The target is a DUF3828 domain-containing protein from Leclercia, and the sequence shown may be just one domain of it. Its site combines a helical face with neighbouring loops, and the binder is a helical miniprotein of 70 residues.

Target sequence: MKKRLAISLALLPFFTWAQPAQSPQDFITLLYNDDGVNLEQLYSPAMRNILHENIRVTPHDKVPYLNFNPLCGCQDGEVKLQKVSGVSPDKRGRHETVLQVFYTLSDERERTLILKLVPDGMSWKIDDFVYPEMGSLKMKLQEVSASLVKQASRKSS

Starting binder: MKKKKDNSFSDPQKKNPKLAKEYKELRKLLEEKGGLSEEEEYAILKAFLFGPDSKRRKKIFKKFLKLLKQ

The predicted pose of the binder on its target:
């Protein structure tokens, strides 16, 4: 008999179905157009932890693997966003938005990468960068970290 | 003229020796200074590593390195 309609409305799947108010295309456009964007604040927790682990296990006199601009896989040059396309296939309990990004460097040759995004409140976080030849940055960092841990174990013996 | 920019994924010590030198200096200063948490050190190191080609970011990091030496 006693129905609390207001509570039921608050419990509707707004939190599980709602996408961030910012479109993923707008988020990516800001990433590429804002000189000096702080990616550390924009990584997903999982990606940030993998990055922090890689730095932790890297010998202190060596530059960590991620020492380049991940938005282009490049050290230098002005990155120019050309196009963002693609739609995340929505398949499980985890909402992962996958977008293909097209950009140019100073040589004006078209390049691409895939950004994997996860929702974070009204906006997005970056969960991975996937490059055409090298593949997943997340996976590469884990691979490099595992190798460094193995090397440290051998030397400590 | 074509450069081999795609080699950014390979040996970081060779591909950007100026960055490697600056990073080693920063790392040494952080270790000698002490007093920072692991999270604070990681935030500084990652802010330094991200965007090494931006003139504004390099200026900020040079000023930051100077403060750490005090």
């Amino acid at each position: 008999m006693k129905k609390r309609l207001a509570i039921s409305l608050a419990l509707l799947p707004f939190f599980t179905w709602a996408q961030p108010a910012q479109s993923p295309q707008d988020f990516i456009t800001l990433l590429y157009n804002d000189d000096g964007v702080n990616l550390e604040q924009l990584y997903s927790p999982a990606m940030r932890n993998i990055l922090h682990e890689n730095i932790r296990v890297t010998p202190h006199d060596k530059v960590p693997y991620l020492n380049f601009n991940p938005l282009c896989g490049c050290q230098d040059g002005e990155v120019k966003l050309q196009k963002v396309s693609g739609v995340s296939p929505d398949k499980r309990g985890r909402h992962e938005t996958v977008l293909q990004v097209f950009y140019t460097l100073s040589d004006e040759r078209e390049r691409t990468l895939i950004l994997k995004l996860v929702p974070d409140g009204m906006s997005w976080k970056i969960d991975d960068f996937v490059y055409p030849e090298m593949g997943s940055l997340k996976m590469k960092l884990q691979e490099v970290s595992a190798s460094l841990v193995k090397q440290a174990s051998r030397k400590s013996s | 003229m074509k450069k081999k920019k795609d080699n950014s994924f390979s040996d970081p010590q060779k591909k950007n020796p100026k960055l490697a030198k600056e990073y080693k200096e920063l790392r040494k200063l952080l270790e000698e200074k002490g007093g920072l948490s692991e999270e604070e050190e990681y935030a500084i190191l990652k802010a330094f590593l991200f965007g090494p080609d931006s003139k504004r970011r390099k200026k900020i990091f040079k000023k930051f390195l100077k403060l750490l030496k005090q």

Every structure and every change in binding described here comes from computation, and none has been measured. Mutations are always in the binder. Each design is built on, and compared with, the best one so far, called the template.

Problem: What happens when Pro12Leu, in the loop after helix 1, is combined with Tyr42Glu in helix 3?

Solution: Predicted affinity decreases. In the template, Pro12 rests on target Val63, and Tyr42 lies against target His52, Ile55 and Arg56. The mutant cannot be placed reliably, so its contacts are unknown. A charged glutamate may be a poor cover for Ile55, though either mutation could be responsible.

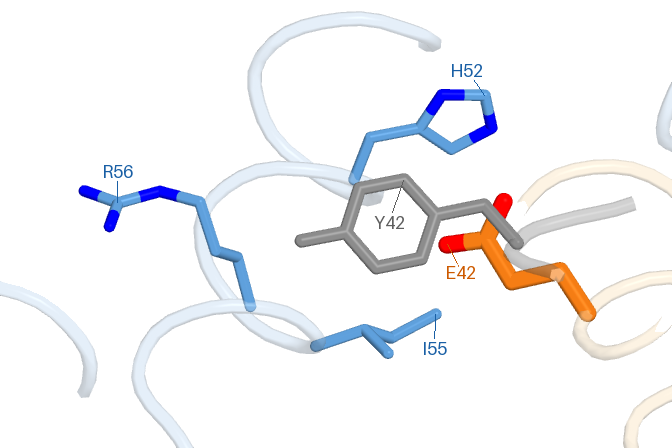
Tyr42Glu beside target His52, Ile55 and Arg56, with the old side chain gray, the new one orange and target residues blue. The close-ups each come from a single predicted structure, whose polar contacts are dashed; some don't hold up in repeat predictions, and the text doesn't count them.

Problem: How do Lys46Asn and Phe50Met, both in helix 3, affect the design?

Solution: The predicted effect is strongly positive, and this becomes the template. Lys46 formed a salt bridge with target Glu40 and also contacted His52 and Ile55, whereas Asn46 simply hydrogen-bonds to Glu40. Phe50 only grazed target Leu39, but Met50 nestles against Leu39 and Pro70 and makes a backbone hydrogen bond with target Asn69.

Binder Ala43 and Leu45 also gain contact with target Glu40 and Ile55, respectively, and binder Pro12 with target Asn67, although Phe9 loses its backbone bond to target Tyr65. Less bulky side chains may let the helix sit closer, but their contributions cannot be separated.

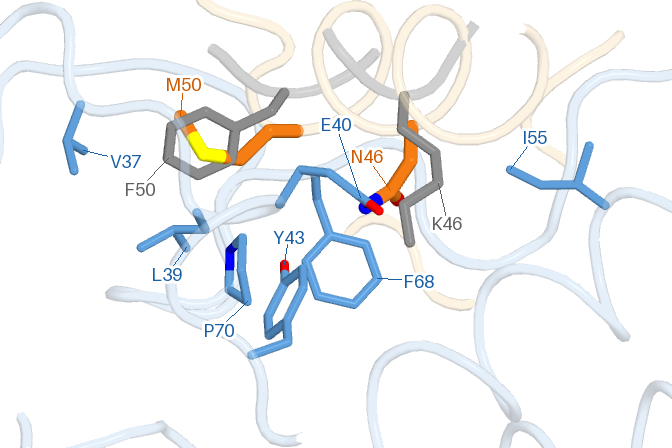
Lys46Asn and Phe50Met among target Leu39, Glu40, Ile55 and Pro70.

Problem: What follows from Lys3Met in helix 1, Tyr42Asn in helix 3 and Asp53Lys in the loop beyond it?

Solution: The design underperforms in silico. Position 3 stays clear of the target, and Lys53 picks up target Asp35. However, Asn42 keeps only target His52, giving up Ile55 and Arg56, and binder Leu45 also leaves Ile55. A short polar side chain probably covers this patch too poorly.

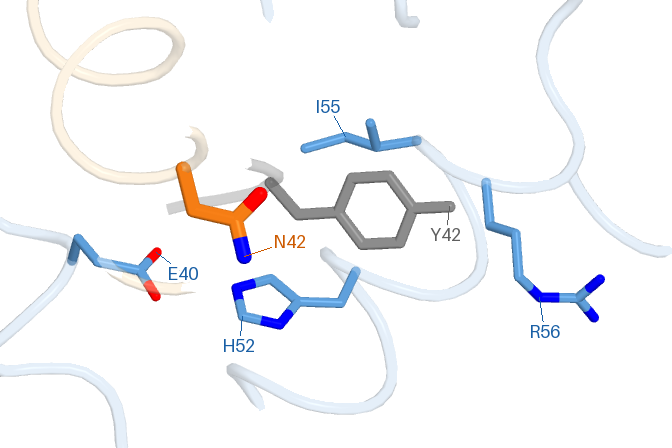
Tyr42Asn with target His52, Ile55 and Arg56.

Problem: Does reversing a charge in helix 1 with Lys5Asp matter?

Solution: Predicted affinity is essentially unchanged, so the template stays. Neither side chain holds a lasting contact with the target, which probably explains the tolerance. Binder Ser8 gains a hydrogen bond to the backbone of target Gly73, without evident benefit.

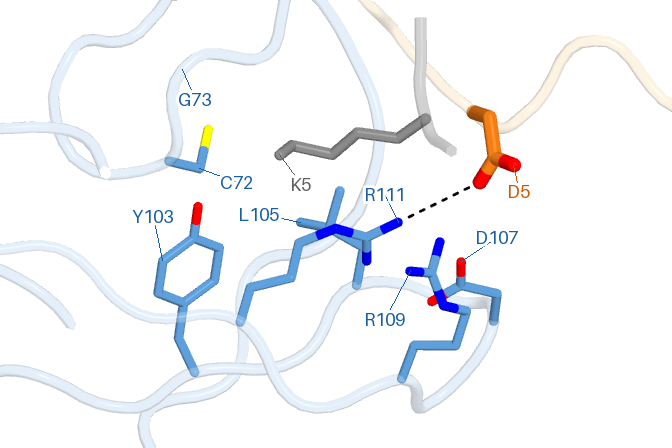
Lys5Asp with target Gly73, Leu105 and Arg111.

Problem: How does the binder fare with Phe9Lys in helix 1 and Arg27Gln in helix 2?

Solution: Predicted affinity decreases sharply. Phe9 lay against target Phe68 and Met134, while Arg27 both leaned on target His60 and hydrogen-bonded to it. No dependable binding arrangement emerges for the mutant, so the loss cannot be traced to either position.

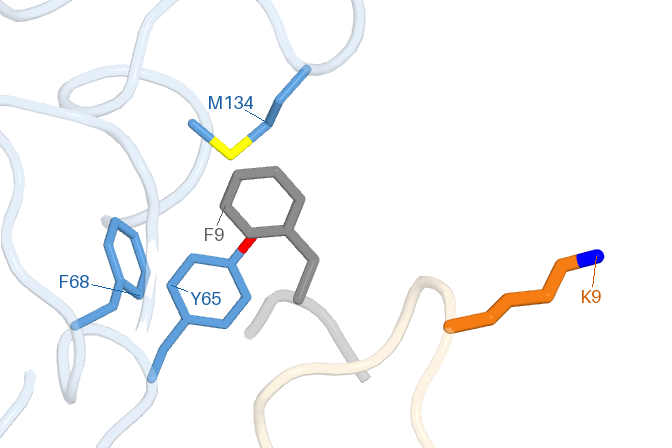
Phe9Lys, overlaid on the template's pose, with target Tyr65, Phe68 and Met134.

Problem: What do Ala43Val and Leu45Pro in helix 3 do together with Arg56Asn in helix 4?

Solution: Their predicted effect is negative. Val43 still meets target Glu40, but Pro45 loses leucine's contact with target Ile55, and Asn56 no longer brushes target Asp34 and Asp35. The binder shifts, and its Pro12 leaves target Asn67. Proline lacks the backbone NH that a helix needs, making it a plausible culprit.

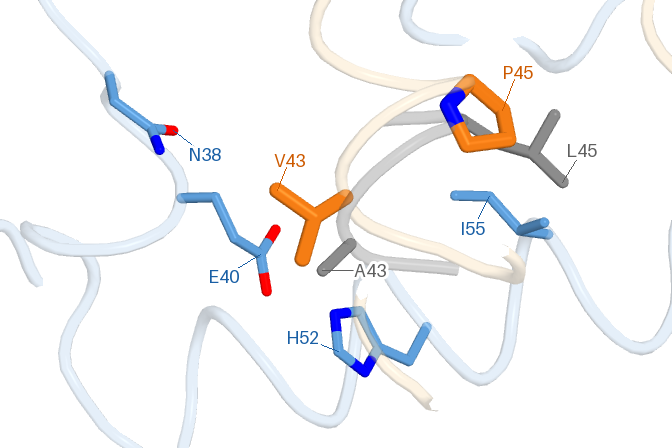
Ala43Val and Leu45Pro near target Glu40, His52 and Ile55.

Problem: What comes of Arg27Met in helix 2 with Lys55Ser in helix 4?

Solution: The pair underperforms in silico. Met27 still touches target His60 but loses arginine's hydrogen bond. Lys55 had a salt bridge with target Glu78, whereas Ser55 merely skims target Asp35. Each mutation removes a polar interaction, and either loss could matter.

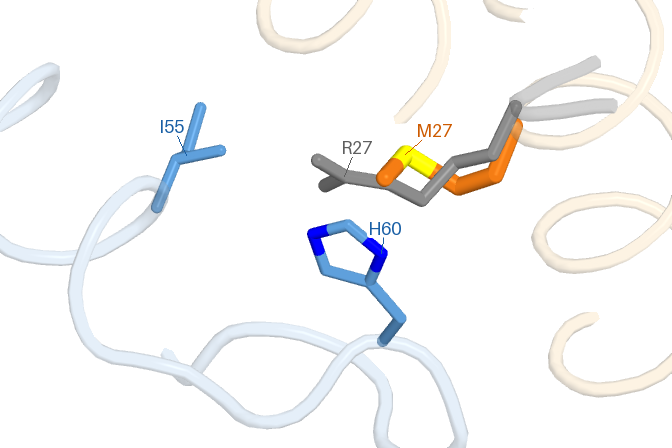
Arg27Met with target Ile55 and His60.

Problem: How does the design respond to Glu39Ile in helix 3 and Gly51His in the following loop?

Solution: It performs about as well as the template in silico and is not carried forward. Position 39 is marginal in both, with glutamate brushing target Arg48 and His52 and isoleucine only His52. His51 gains contact with target Gly36, but the binder shifts, and its Gln13 and Tyr23 leave target Lys62. Gains and losses may cancel.

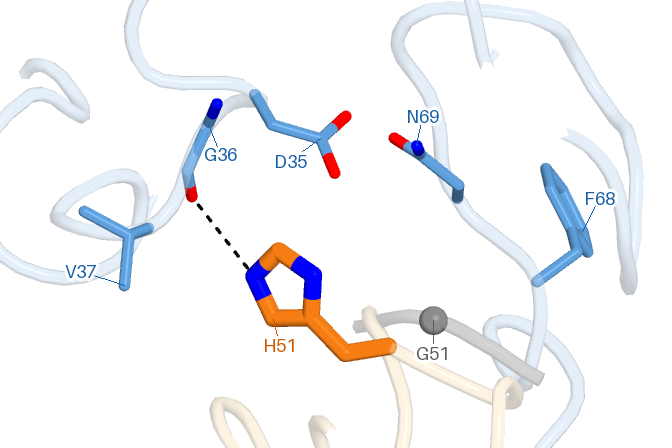
Gly51His near target Asp35, Gly36 and Val37.

Problem: What is the effect of Lys3Gln in helix 1, Gly51Ile after helix 3 and Arg56Glu in helix 4?

Solution: Predicted affinity decreases. None of the new side chains engages the target, the binder moves, and Met50 loses its backbone bond with target Asn69. Glu56 might be repelled by target Asp34 and Asp35, which arginine lightly touched, or branched isoleucine might strain the loop.

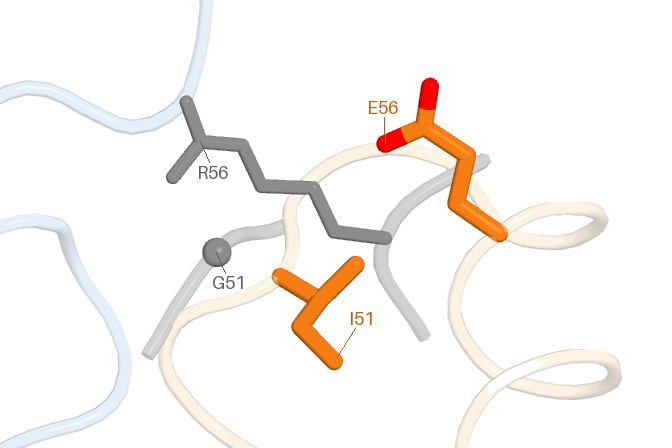
Gly51Ile and Arg56Glu, with the old binder overlaid on the new pose and no target residue near enough to draw.

Problem: What happens with Arg27Lys in helix 2 and Tyr42Ser in helix 3?

Solution: The predicted effect is strongly negative. Lys27 preserves the charge and the contact with target His60, but not the hydrogen bond. Ser42, like asparagine earlier, reaches target His52 but not Ile55 or Arg56. Binder Tyr23 also leaves target Lys62. The outcome fits a need for more bulk at position 42, for arginine at 27, or both.

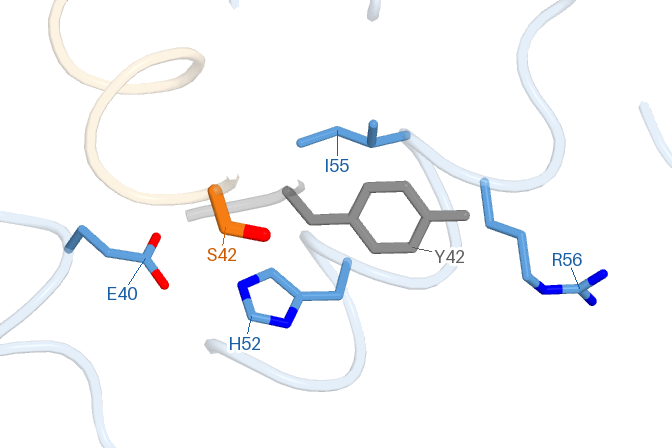
Tyr42Ser with target His52, Ile55 and Arg56.

Problem: How do Ser8Arg in helix 1 and Tyr23Asn and Arg27Leu in helix 2 combine?

Solution: The design underperforms by a wide margin in silico, and its position on the target is uncertain. Ser8 had no stable contact, but Tyr23 spanned target Lys62, Val63 and Pro64 while Arg27 held target His60. Removing both large side chains probably weakens helix 2's hold on this loop.

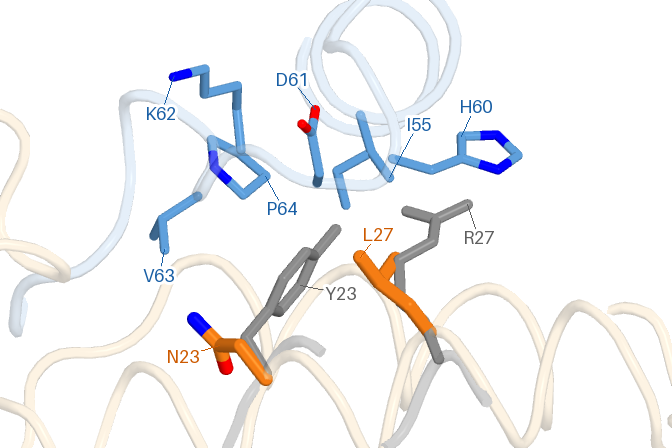
Tyr23Asn and Arg27Leu, overlaid on the template's pose, with the target loop from His60 to Pro64.

Problem: What results from Phe9Leu in helix 1 with Arg27Glu in helix 2?

Solution: A large decrease in predicted affinity results, with no trustworthy model of the complex. Leucine preserves the nonpolar character that phenylalanine offered target Phe68 and Met134. Glutamate reverses the charge beside target His60, near the acidic Asp61, so it is the likelier cause, though this is an inference.

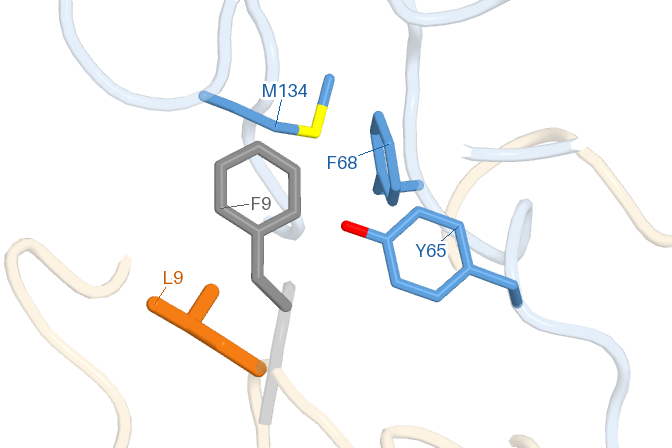
Phe9Leu, overlaid on the template's pose, with target Tyr65, Phe68 and Met134.

Problem: What does Met50Thr, at the end of helix 3, do by itself?

Solution: Predicted affinity increases, and this design becomes the template. Thr50 keeps target Pro70 and trades Leu39 for Leu66. The gain comes despite losing the backbone bond with target Asn69 and binder Tyr23's contact with target Lys62. A compact side chain seems to fit this nonpolar spot, and here the credit belongs to a single mutation.

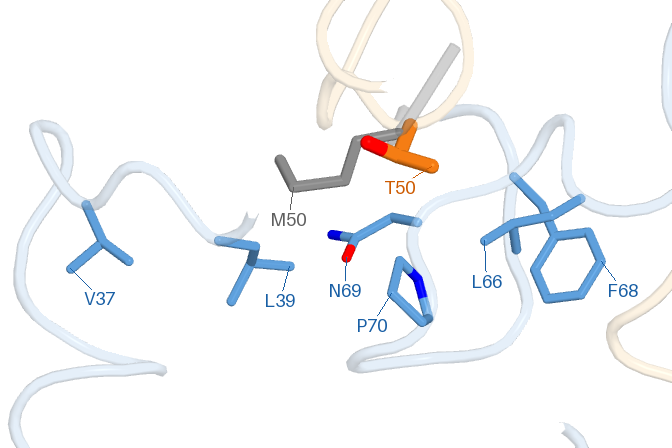
Met50Thr among target Leu39, Leu66, Asn69 and Pro70.

Problem: How does the binder respond to Phe9Ala in helix 1 and Leu49Phe in helix 3?

Solution: It underperforms greatly in silico. Phe9 has no persistent contact in this template, while Ala9 meets target Tyr65. Phe49 retains target Pro64 and Asn67 and adds Val63, but loses Leu49's backbone hydrogen bond with target Phe68. The ring may hold the backbone too far away, a cost that the extra packing would not repay.

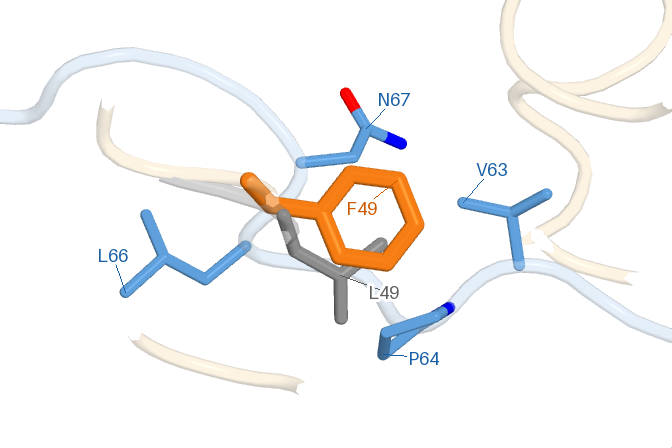
Leu49Phe with target Val63, Pro64, Leu66 and Asn67.

Problem: What about Leu19Phe in helix 2, Leu49Ile in helix 3 and Asp53Leu in the following loop?

Solution: The predicted effect is negative. Phe19 keeps target Asn67, and position 53 remains peripheral. Ile49 touches target Ile55 and Pro64 but loses Asn67 and the backbone bond with Phe68. Binder Asn46 and Thr50 gain contacts, yet these apparently do not compensate. Both replacements of Leu49 lose the same bond, suggesting that leucine's shape matters.

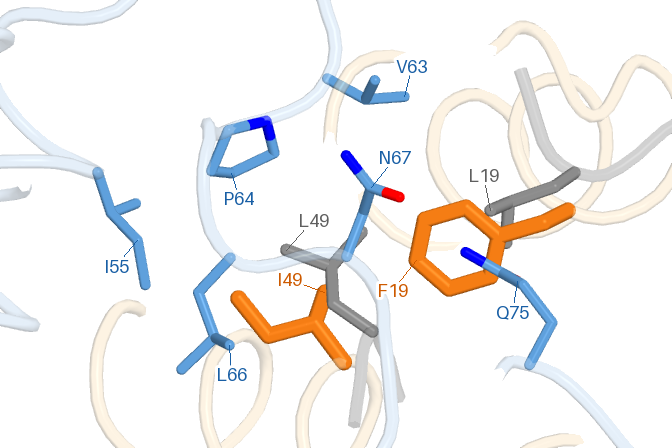
Leu19Phe and Leu49Ile near target Ile55, Pro64 and Asn67.

Problem: What do Phe9Asn in helix 1, Tyr42Leu in helix 3 and Pro52Lys in the following loop produce?

Solution: The design outperforms the template in silico and replaces it. Asn9 only grazes target Gly73. Leu42 keeps target His52, Ile55 and Arg56, suggesting that this patch needs nonpolar bulk but not a ring. Lys52 lightly touches a wider area than proline did, now including target Asp34 and Asp35 as well as Asp76, where a positive charge may help.

Binder Glu38 also gains contact with target Arg56, and binder Leu49 with target Ile55. No mutation can be credited alone.

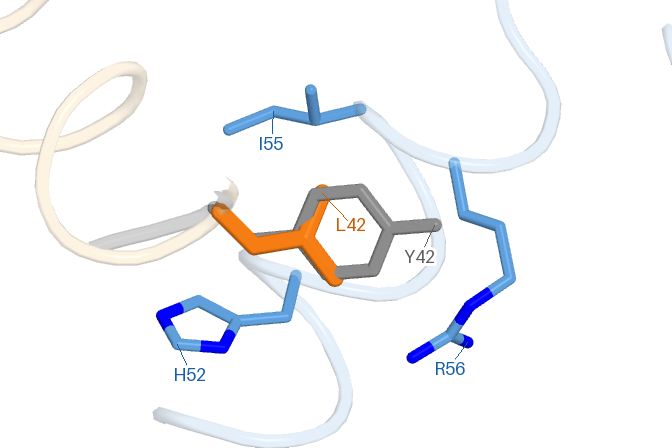
Tyr42Leu against target His52, Ile55 and Arg56.

Problem: What follows from Ser10Gly in helix 1 and Arg27Leu in helix 2?

Solution: Predicted affinity decreases steeply. Gly10 gives up only a faint contact with target Gly73, while Leu27 abandons target His60 for Pro64. Binder Lys24 leaves target Asp61, binder Glu38 leaves target Arg56, and Leu49 loses its backbone bond with target Phe68. Arg27 may help position the whole binder, although glycine could also loosen helix 1.

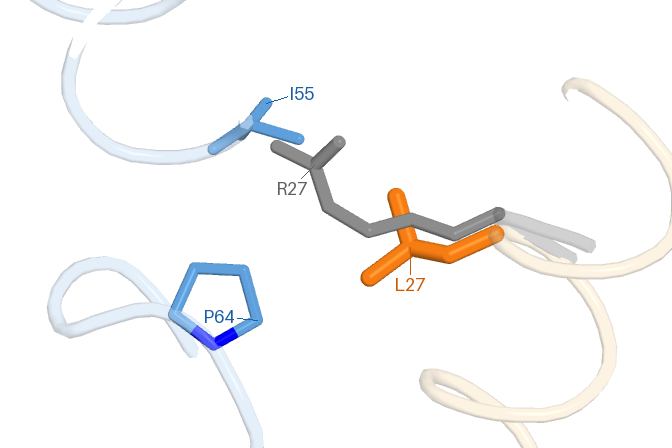
Arg27Leu with target Ile55 and Pro64, the old binder overlaid on the new pose.

Problem: How does Gln13Leu, in the loop after helix 1, fare alone?

Solution: It underperforms in silico. A glancing contact with target Tyr65 becomes one with Val63, and binder Arg56 gains packing and a hydrogen bond at target Gly36. These contacts do not explain the decrease.

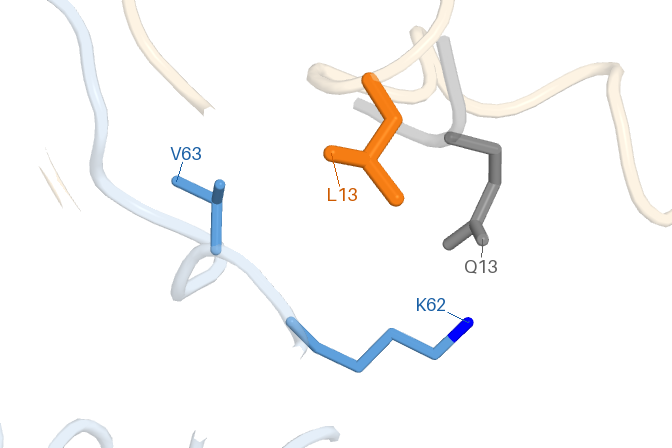
Gln13Leu with target Lys62 and Val63, the old binder overlaid on the new pose.

The best design overall carries Phe9Asn, Tyr42Leu, Lys46Asn, Phe50Thr and Pro52Lys. It far outperforms the starting binder in silico, and its interface is modelled with confidence.

Final binder: MKKKKDNSNSDPQKKNPKLAKEYKELRKLLEEKGGLSEEEELAILNAFLTGKDSKRRKKIFKKFLKLLKQ

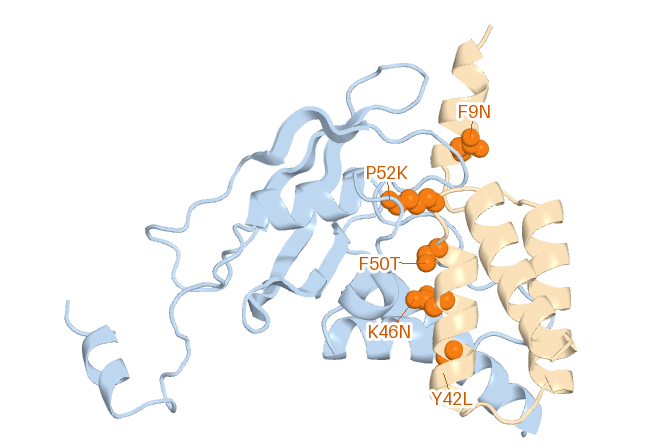
The final complex, with the target pale blue, the binder pale orange and side chains that differ from the start as orange spheres.

The predictions favor a binder whose helix 3 carries the core of the interface. They favor leucines at 42 and 45 over target Ile55, and Leu49 against target Ile55, Pro64 and Asn67, with its backbone bonded to Phe68. Asn46 supplies a hydrogen bond to target Glu40, and compact Thr50 fits target Leu66 and Pro70.

On helix 2, they favor Tyr23 over target Val63 and Pro64, and Arg27 hydrogen-bonded to target His60. Every design replacing Arg27 underperforms, although each also carries another mutation. Around the rim, binder Glu38, Glu39 and Arg57 form modelled salt bridges with target Arg56, Arg48 and Asp76, respectively, while position 9 need not be aromatic.

The predictions argue against small polar or acidic side chains at 42, proline within helix 3, aromatic or beta-branched side chains at 49, and any change that costs the hydrogen bond to target His60.